Engineer: The target is a phytocyanin domain-containing protein from the Heliantheae alliance.

Target sequence: MASSNLHIVVVTTLVVVASMHFSTTTAATSYLVGGANGWHLPSNPHHYEEWAKGKKFVKGDQFFFIYKKEEHNVAYVKRKEDFDKCNITAVDYVYKSGGVPSWIFNEVEIVYFICTIHCAKGQKVVIDVKAS

Starting binder: DNNRETLRVLAKRIATLQSQLVKATDKAEREGPTSESIKEIADIISKLNTYTKVYAQVAQRLAQ

Modelled complex:
């Protein structure tokens, strides 16, 4: 199944629902990645895996990463192998602005996010976007 | 008729929460997030998801 790795879209939230021309759809869900503590150095290396466990991510869902930019970042790697090894030389994209970036994914795909600083300690997450 | 009124109330609540989310995220972006602002944003997101889910359920009942 082909994945479109070229179309990660950073969306600052102006919620204009006018872009949702669905004939019948489930409401999109907004996620704070990692839960109430946001995007941080986890004390448990499985924290983000556990956060994602049992959640059903679907097209149109929005994912917020909240962190102090001096201490963290959000980066993307294309391949699971690079994600597993925290291979920061394989990073395809690093979000360099601070604040509260978010992404909406409108295709079925698997997205591998890492913090390049703390990936090896478990600050990484797989967003597996399903059709429905 | 009760379902239509429920949708109106939920839509107003959702719009208010969306405005609150924009304001909270803009502030956190300008000033840098703190543990307090992260928890505030998480709370707004949690409420948005709850109201949006209920809205969809009520809307689905009206469509039947």
């Amino acid at each position: 199944m082909a994945s479109s790795n070229l179309h990660i879209v950073v969306v600052t939230t102006l919620v204009v629902v006018a872009s949702m021309h669905f004939s019948t759809t489930t409401a999109a869900t907004s996620y704070l990645v990692g839960g109430a503590n946001g995007w941080h150095l986890p004390s448990n290396p499985h924290h983000y895996e556990e956060w994602a466990k049992g959640k059903k991510f679907v097209k149109g869902d929005q994912f917020f990463f909240i962190y102090k930019k001096e201490e963290h970042n959000v980066a993307y790697v294309k391949r699971k192998e690079d994600f597993d090894k925290c291979n920061i030389t394989a990073v395809d994209y690093v979000y360099k602005s601070g604040g509260v970036p978010s992404w909406i994914f409108n295709e079925v795909e698997i997205v591998y996010f890492i913090c390049t600083i703390h990936c090896a300690k478990g600050q990484k997450v797989v967003i597996d976007v399903k059709a429905s | 008729d009760n379902n239509r009124e429920t949708l109106r109330v939920l839509a107003k609540r959702i719009a208010t929460l969306q405005s609150q989310l924009v304001k909270a995220t803009d502030k956190a972006e300008r000033e840098g997030p703190t543990s307090e602002s992260i928890k505030e944003i998480a709370d707004i997101i949690s409420k948005l998801n709850t109201y949006t889910k209920v809205y969809a359920q009520v809307a689905q009942r009206l469509a039947q």

Analyst: All structures and binding effects here, however plausible, are computed predictions rather than measurements.

Engineer: What does I38A+I41N do in the binder's second helix?

Analyst: The predicted effect is strongly negative. Both isoleucines lie against target Ile66, and binder Ile38 also meets target Ala36 and Asn37. The variant has no reliable placement, probably because a small alanine and a polar asparagine cannot cover that hydrophobic spot. The starting binder remains the baseline.

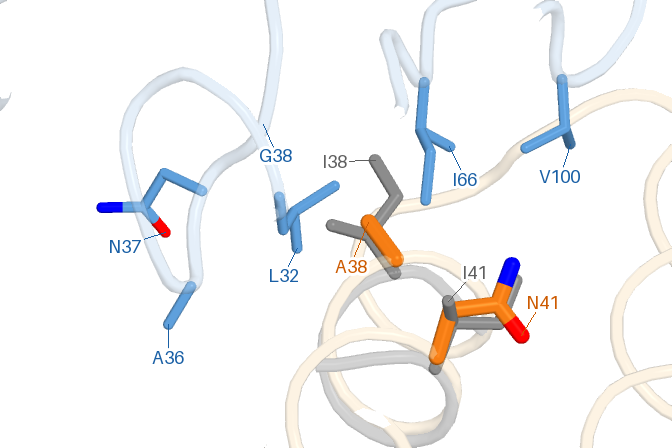
I38A+I41N on the earlier pose, with old side chains gray, new ones orange, and target residues including Ala36, Asn37 and Ile66 blue. Here and below, any dashes link polar atoms that lie close in one sampled model; the text follows the consensus of the predictions, so the two can differ.

Engineer: And D26N+T52R, one swap in each helix?

Analyst: Its predicted effect is positive, so both swaps enter the baseline. Binder Thr52 only grazes target Ala27 and Ala28, whereas Arg52, with the binder repositioned, rests on target Thr26 and hydrogen-bonds to Ser30. Binder position 26 has no stable contact either way, so arginine's long, polar reach is the likelier cause.

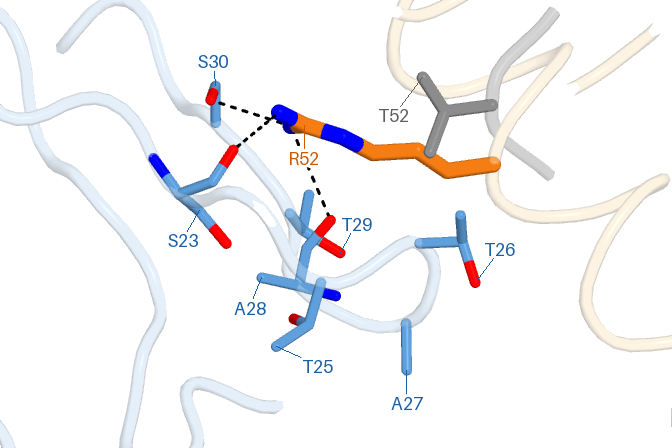
T52R beside target Thr26, Ala27, Ala28 and Ser30.

Engineer: How about L21Y+P33I, in the first helix and the connecting loop?

Analyst: Strongly negative in the prediction. The binder moves, yet its residue 21 still meets target Phe64, and its residue 33 still meets target Ile66 and Tyr67. The contacts don't explain the loss.

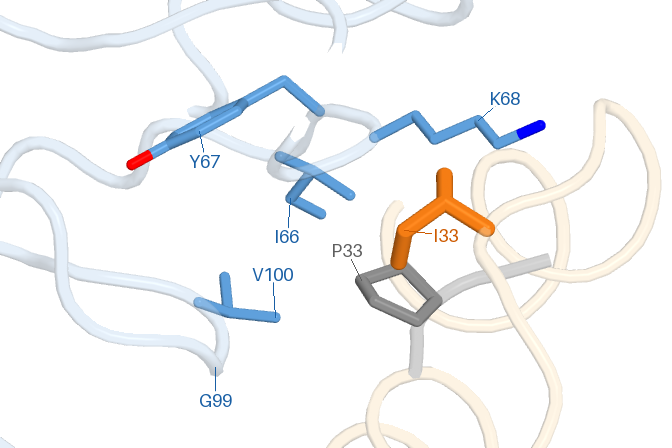
P33I near target Ile66, Tyr67 and Lys68.

Engineer: What comes of V22M+E29D, both in the first helix?

Analyst: The predicted effect is neutral, so neither is kept. Binder Met22 brushes target Val16, where valine has no regular partner. Shortening binder Glu29 to aspartate trades contact with target Gly98 for a hydrogen bond to the Gly99 backbone.

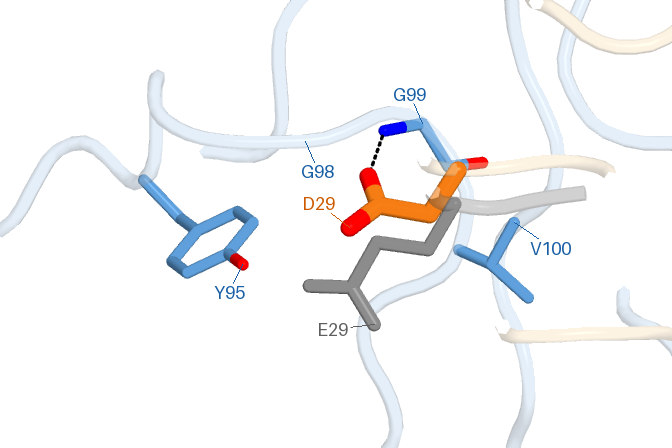
E29D beside target Gly98, Gly99 and Val100.

Engineer: And Q18R+V22M, in that same helix?

Analyst: Again the prediction is neutral, and the baseline stands. Neither position engages the target consistently, before or after.

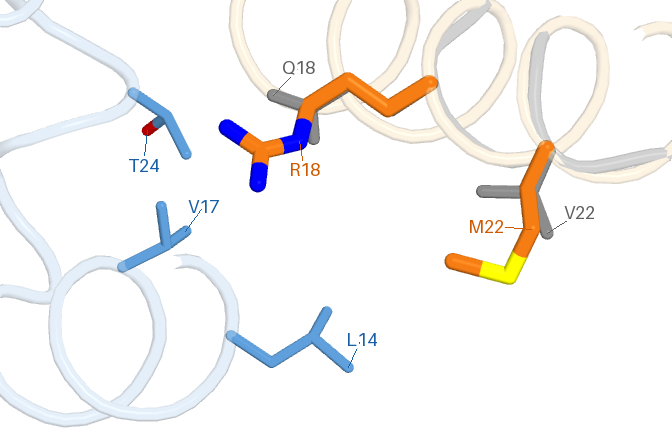
Q18R+V22M overlaid in the new pose, with target Leu14, Val17 and Thr24.

Engineer: What if the pair is N3D+Q18R?

Analyst: Essentially no change is predicted, so neither carries forward. Both positions remain without a lasting partner, although binder Glu29 slides from target Gly98 to Gly99.

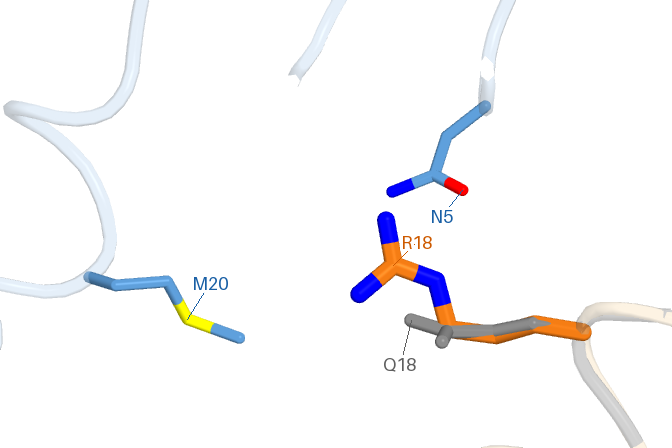
Q18R overlaid in the new pose, with target Asn5 and Met20.

Engineer: How does R52I+A59V fare in the second helix?

Analyst: It has a large negative predicted effect. Binder Arg52's contacts with target Thr26 and Ser30 give way to isoleucine's faint touch on Ala28, and binder Val59 only skims target Thr24. Isoleucine's side chain is shorter and cannot hydrogen-bond, which may account for the drop.

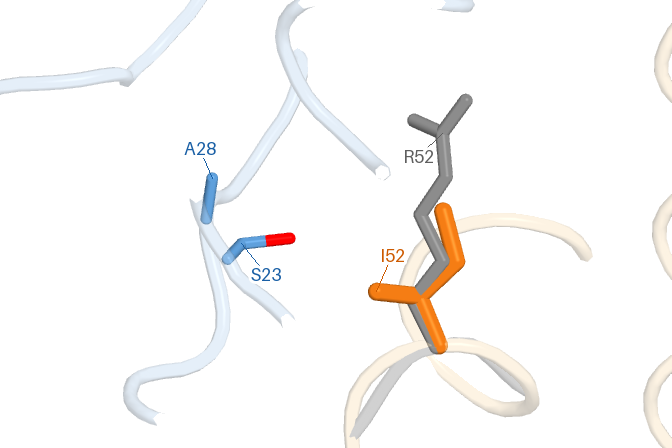
R52I overlaid in the new pose, with target Ser23 and Ala28.

Engineer: And V22W+R52H?

Analyst: The predicted effect is negative. Binder Trp22, like the valine, finds no stable contact. Binder His52 grazes target Ala27 and Ala28 instead of engaging Thr26 and Ser30. Histidine can hydrogen-bond, but probably lacks the reach.

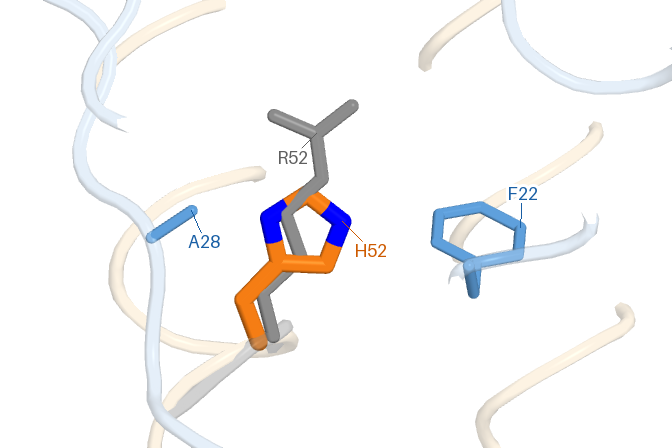
R52H overlaid in the new pose, with target Phe22 and Ala28.

Engineer: What about L21F+E29L?

Analyst: This design is predicted to be neutral and isn't adopted. Binder Phe21 keeps leucine's contact with target Phe64 and adds Thr13, while binder Leu29 lies on target Gly99 rather than Gly98. The added hydrophobic surface brings no apparent net gain.

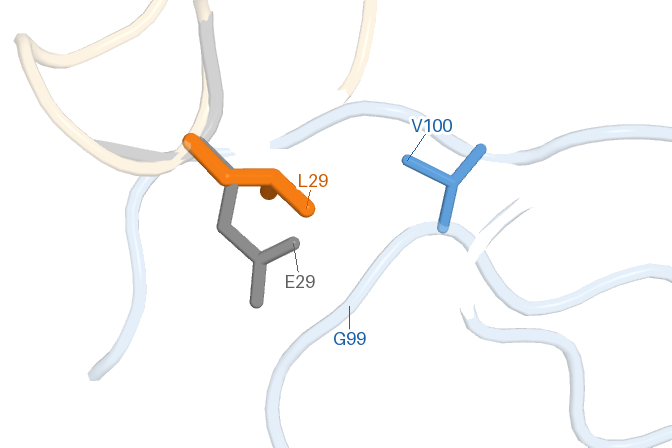
E29L overlaid in the new pose, with target Gly99 and Val100.

Engineer: What happens with Q18R+E29D?

Analyst: The prediction is positive, and this design becomes the baseline. Binder Arg18 lies against target Phe22, where glutamine has no fixed partner. Binder Asp29 leaves target Gly98 to sit on Gly99, bond to its backbone and form a salt bridge with Lys69. Binder Val22 and Thr25 gain target Met20, and binder Arg52 exchanges its bond to target Ser30 for one to the target's Thr25 backbone. Arginine suits an aromatic neighbor, and aspartate complements lysine. Each swap appears in neutral designs with other partners, so they may depend on each other.

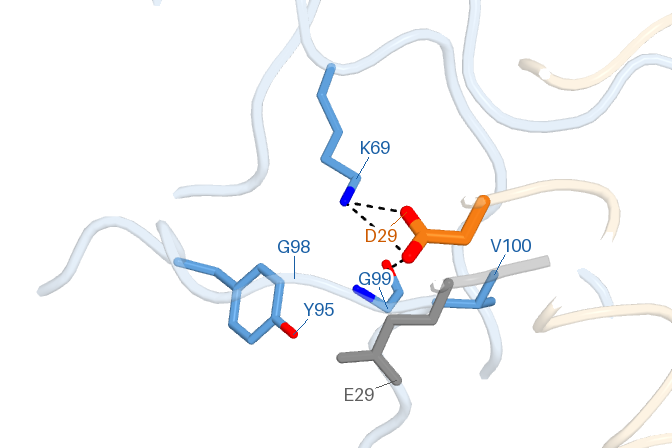
E29D with target Lys69, Gly98 and Gly99.

Engineer: What does R18L+R52V do?

Analyst: Its predicted effect is strongly negative. In the baseline, binder Arg18 meets target Phe22, and binder Arg52 bonds to the backbone of target Ser23, Thr25 and Ala28. Neither hydrophobic replacement holds a contact, and the binder sits in another orientation, suggesting that the arginines help position it.

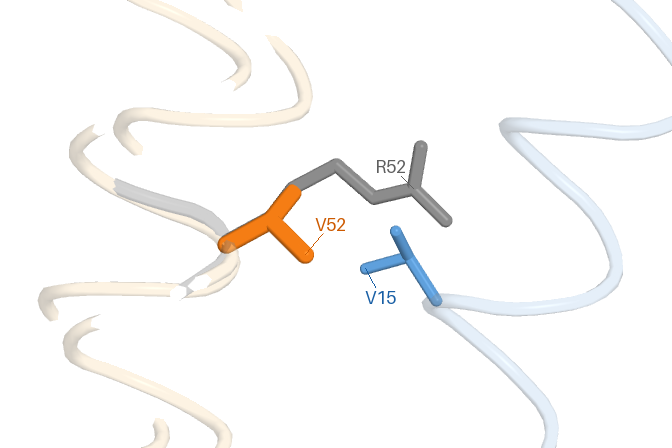
R52V overlaid in the new pose, with target Val15.

Engineer: And L21V+D29T?

Analyst: A large negative effect is predicted. Binder Leu21 spans target Met20, Phe22 and Phe64, but the smaller valine reaches only Phe64. Binder Thr29 stays against target Gly99 and bonds to the Val100 backbone instead, but has no charge to pair with Lys69. Either loss could matter.

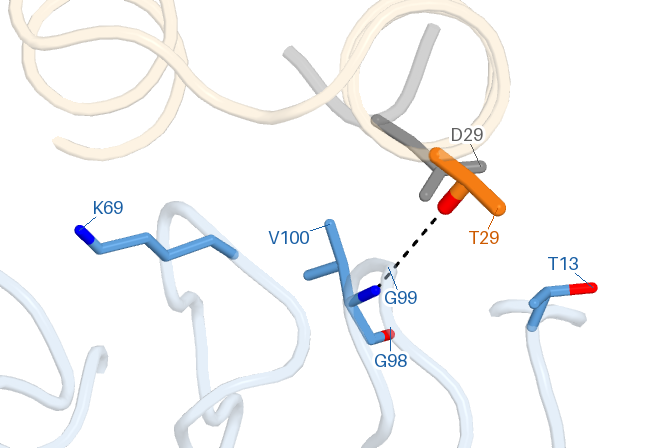
D29T beside target Lys69, Gly99 and Val100.

Engineer: How does P33T+R52Q turn out?

Analyst: Sharply negative, by the prediction. Binder Thr33 gains a bond to the target's Tyr67 backbone but gives up proline's contacts with Ile66 and Lys68. Binder Gln52 merely skims the target from Thr26 to Ser30, without arginine's backbone bonds. The new bond seems too little compensation.

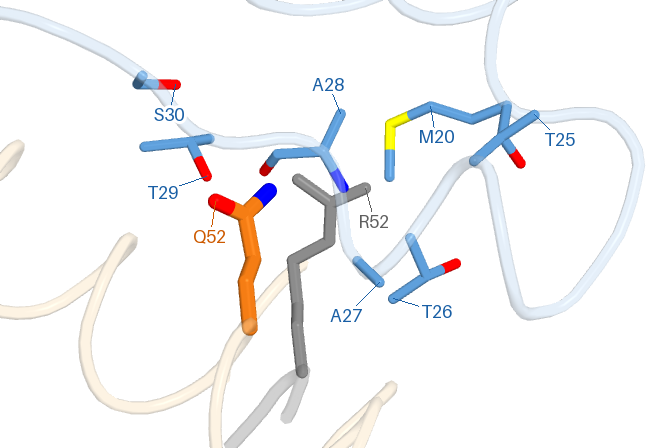
R52Q alongside target Thr25 through Ser30.

Engineer: What about I45L+R52E, both in the second helix?

Analyst: That comes out negative in the prediction. Binder Leu45 keeps isoleucine's contact with target Phe64 while trading Ser30 for Leu32. Binder Glu52 only brushes target Ala27 and Ala28. Unlike arginine, glutamate cannot donate hydrogen bonds to backbone carbonyls, a plausible part of the cost.

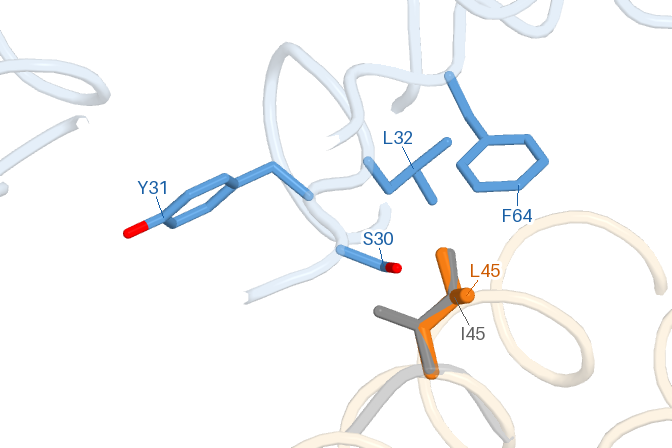
I45L near target Ser30, Leu32 and Phe64.

Engineer: And N26D+R52T, restoring the starting residues there?

Analyst: The predicted effect is heavily negative. Binder position 26 still has no regular partner, while binder Thr52 loses the backbone bonds and scarcely reaches target Ala27 and Ala28. The first helix also sheds contacts with target Met20 and Phe22, so Arg52 may help hold that target loop in place.

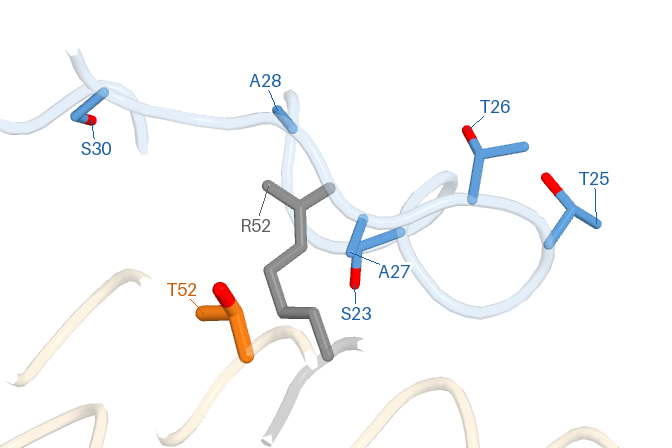
R52T with target Ser23, Thr25, Ala27 and Ala28.

Engineer: What does P33E+R52T give?

Analyst: Another strongly negative prediction. Binder Glu33 retains target Tyr67 but loses Ile66 and Lys68, and binder Thr52 again lacks arginine's bonds. Proline's compact ring may fit better, though its share cannot be separated out.

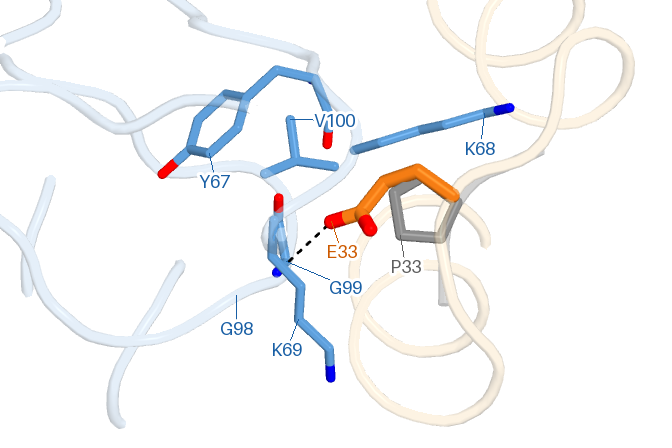
P33E overlaid in the new pose, with target Tyr67, Lys68 and Lys69.

Engineer: How about R18Y+D29E?

Analyst: The effect is predicted to be large and negative. Binder residue 18 leaves target Phe22 for Leu14 and a hydrogen bond to Gln62. Binder Glu29 still touches target Gly99 but loses both the backbone bond and the Lys69 salt bridge. Its charge is unchanged, so side-chain length or the binder's movement may be responsible.

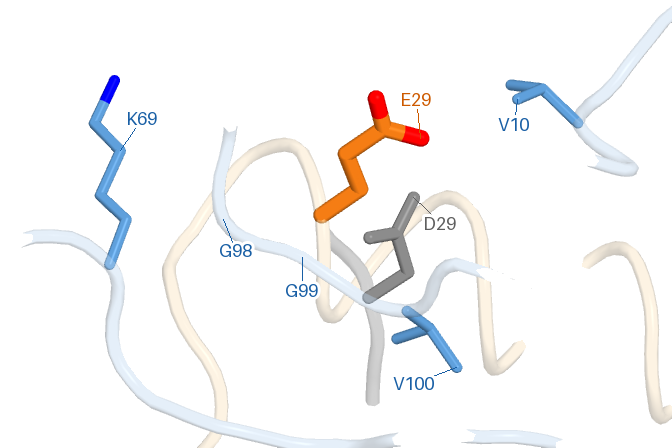
D29E beside target Lys69, Gly99 and Val100.

Engineer: And R18Q+R52I?

Analyst: Here the prediction is negative. Binder Gln18 meets target Val16 instead of Phe22, and binder Ile52 replaces the backbone bonds with glancing contacts on target Val16, Ala27 and Ala28. The contacts don't show why this costs less than R52I+A59V does against its own baseline.

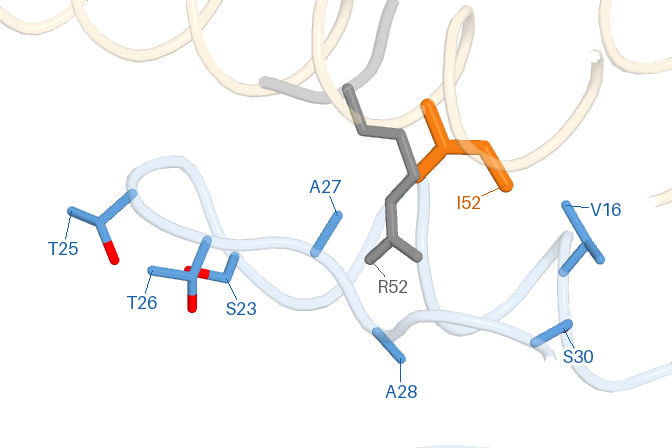
R52I near target Val16, Ala27 and Ala28.

Engineer: What happens with R18V+R52M?

Analyst: The predicted effect is strongly negative. The binder takes up another orientation, with neither new residue engaging the target, so their links to target Phe22 and the loop backbone are gone. Methionine is long but donates no side-chain hydrogen bonds, suggesting that reach alone is insufficient.

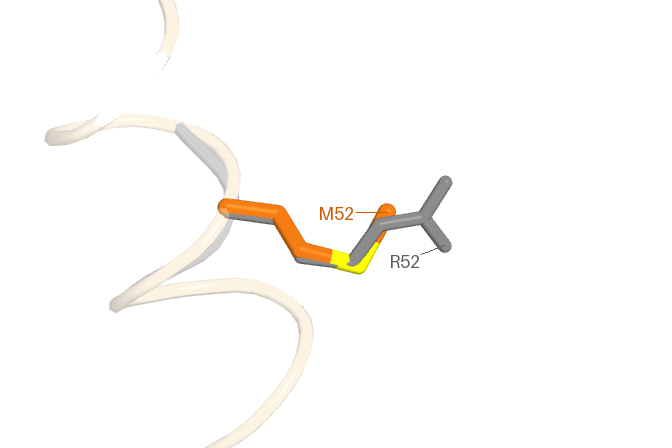
R52M, with the old binder laid onto the new pose.

Engineer: Which design is best overall?

Analyst: The one carrying Q18R+D26N+E29D+T52R. Its predicted effect relative to the start is strongly positive, and its interface is modelled with confidence.

Its sequence: DNNRETLRVLAKRIATLRSQLVKATNKADREGPTSESIKEIADIISKLNTYRKVYAQVAQRLAQ

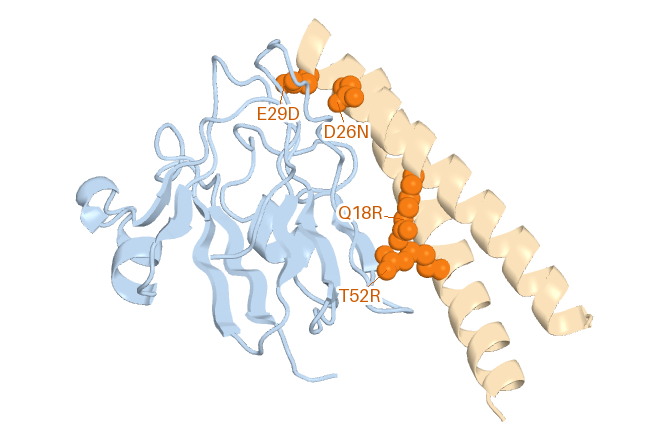
The whole complex, with the target pale blue, the binder pale orange and the changed side chains as orange spheres.

Engineer: So what does this target want from a binder?

Analyst: The predictions favor a long hydrogen-bond donor, arginine, at binder position 52, facing the backbone of target Ser23, Thr25 and Ala28. Every design replacing it fares worse, though always with a second swap. They also favor binder Arg18 against target Phe22 together with the short, acidic binder Asp29 beside target Lys69 and Gly99.

Between these sites, they favor mostly hydrophobic packing: binder Leu21, Val22, Thr25 and Ile45 across target Met20, Phe22 and Phe64, and binder Pro33, Ile38 and Ile41 around target Ile66. Binder Asn49 bonds to the target's Ser30 backbone, but no swap tests it.

On the binder, the paired swaps argue against small or polar replacements at 38 and 41, losing Pro33, valine or tyrosine at 21, and giving up either arginine or Asp29.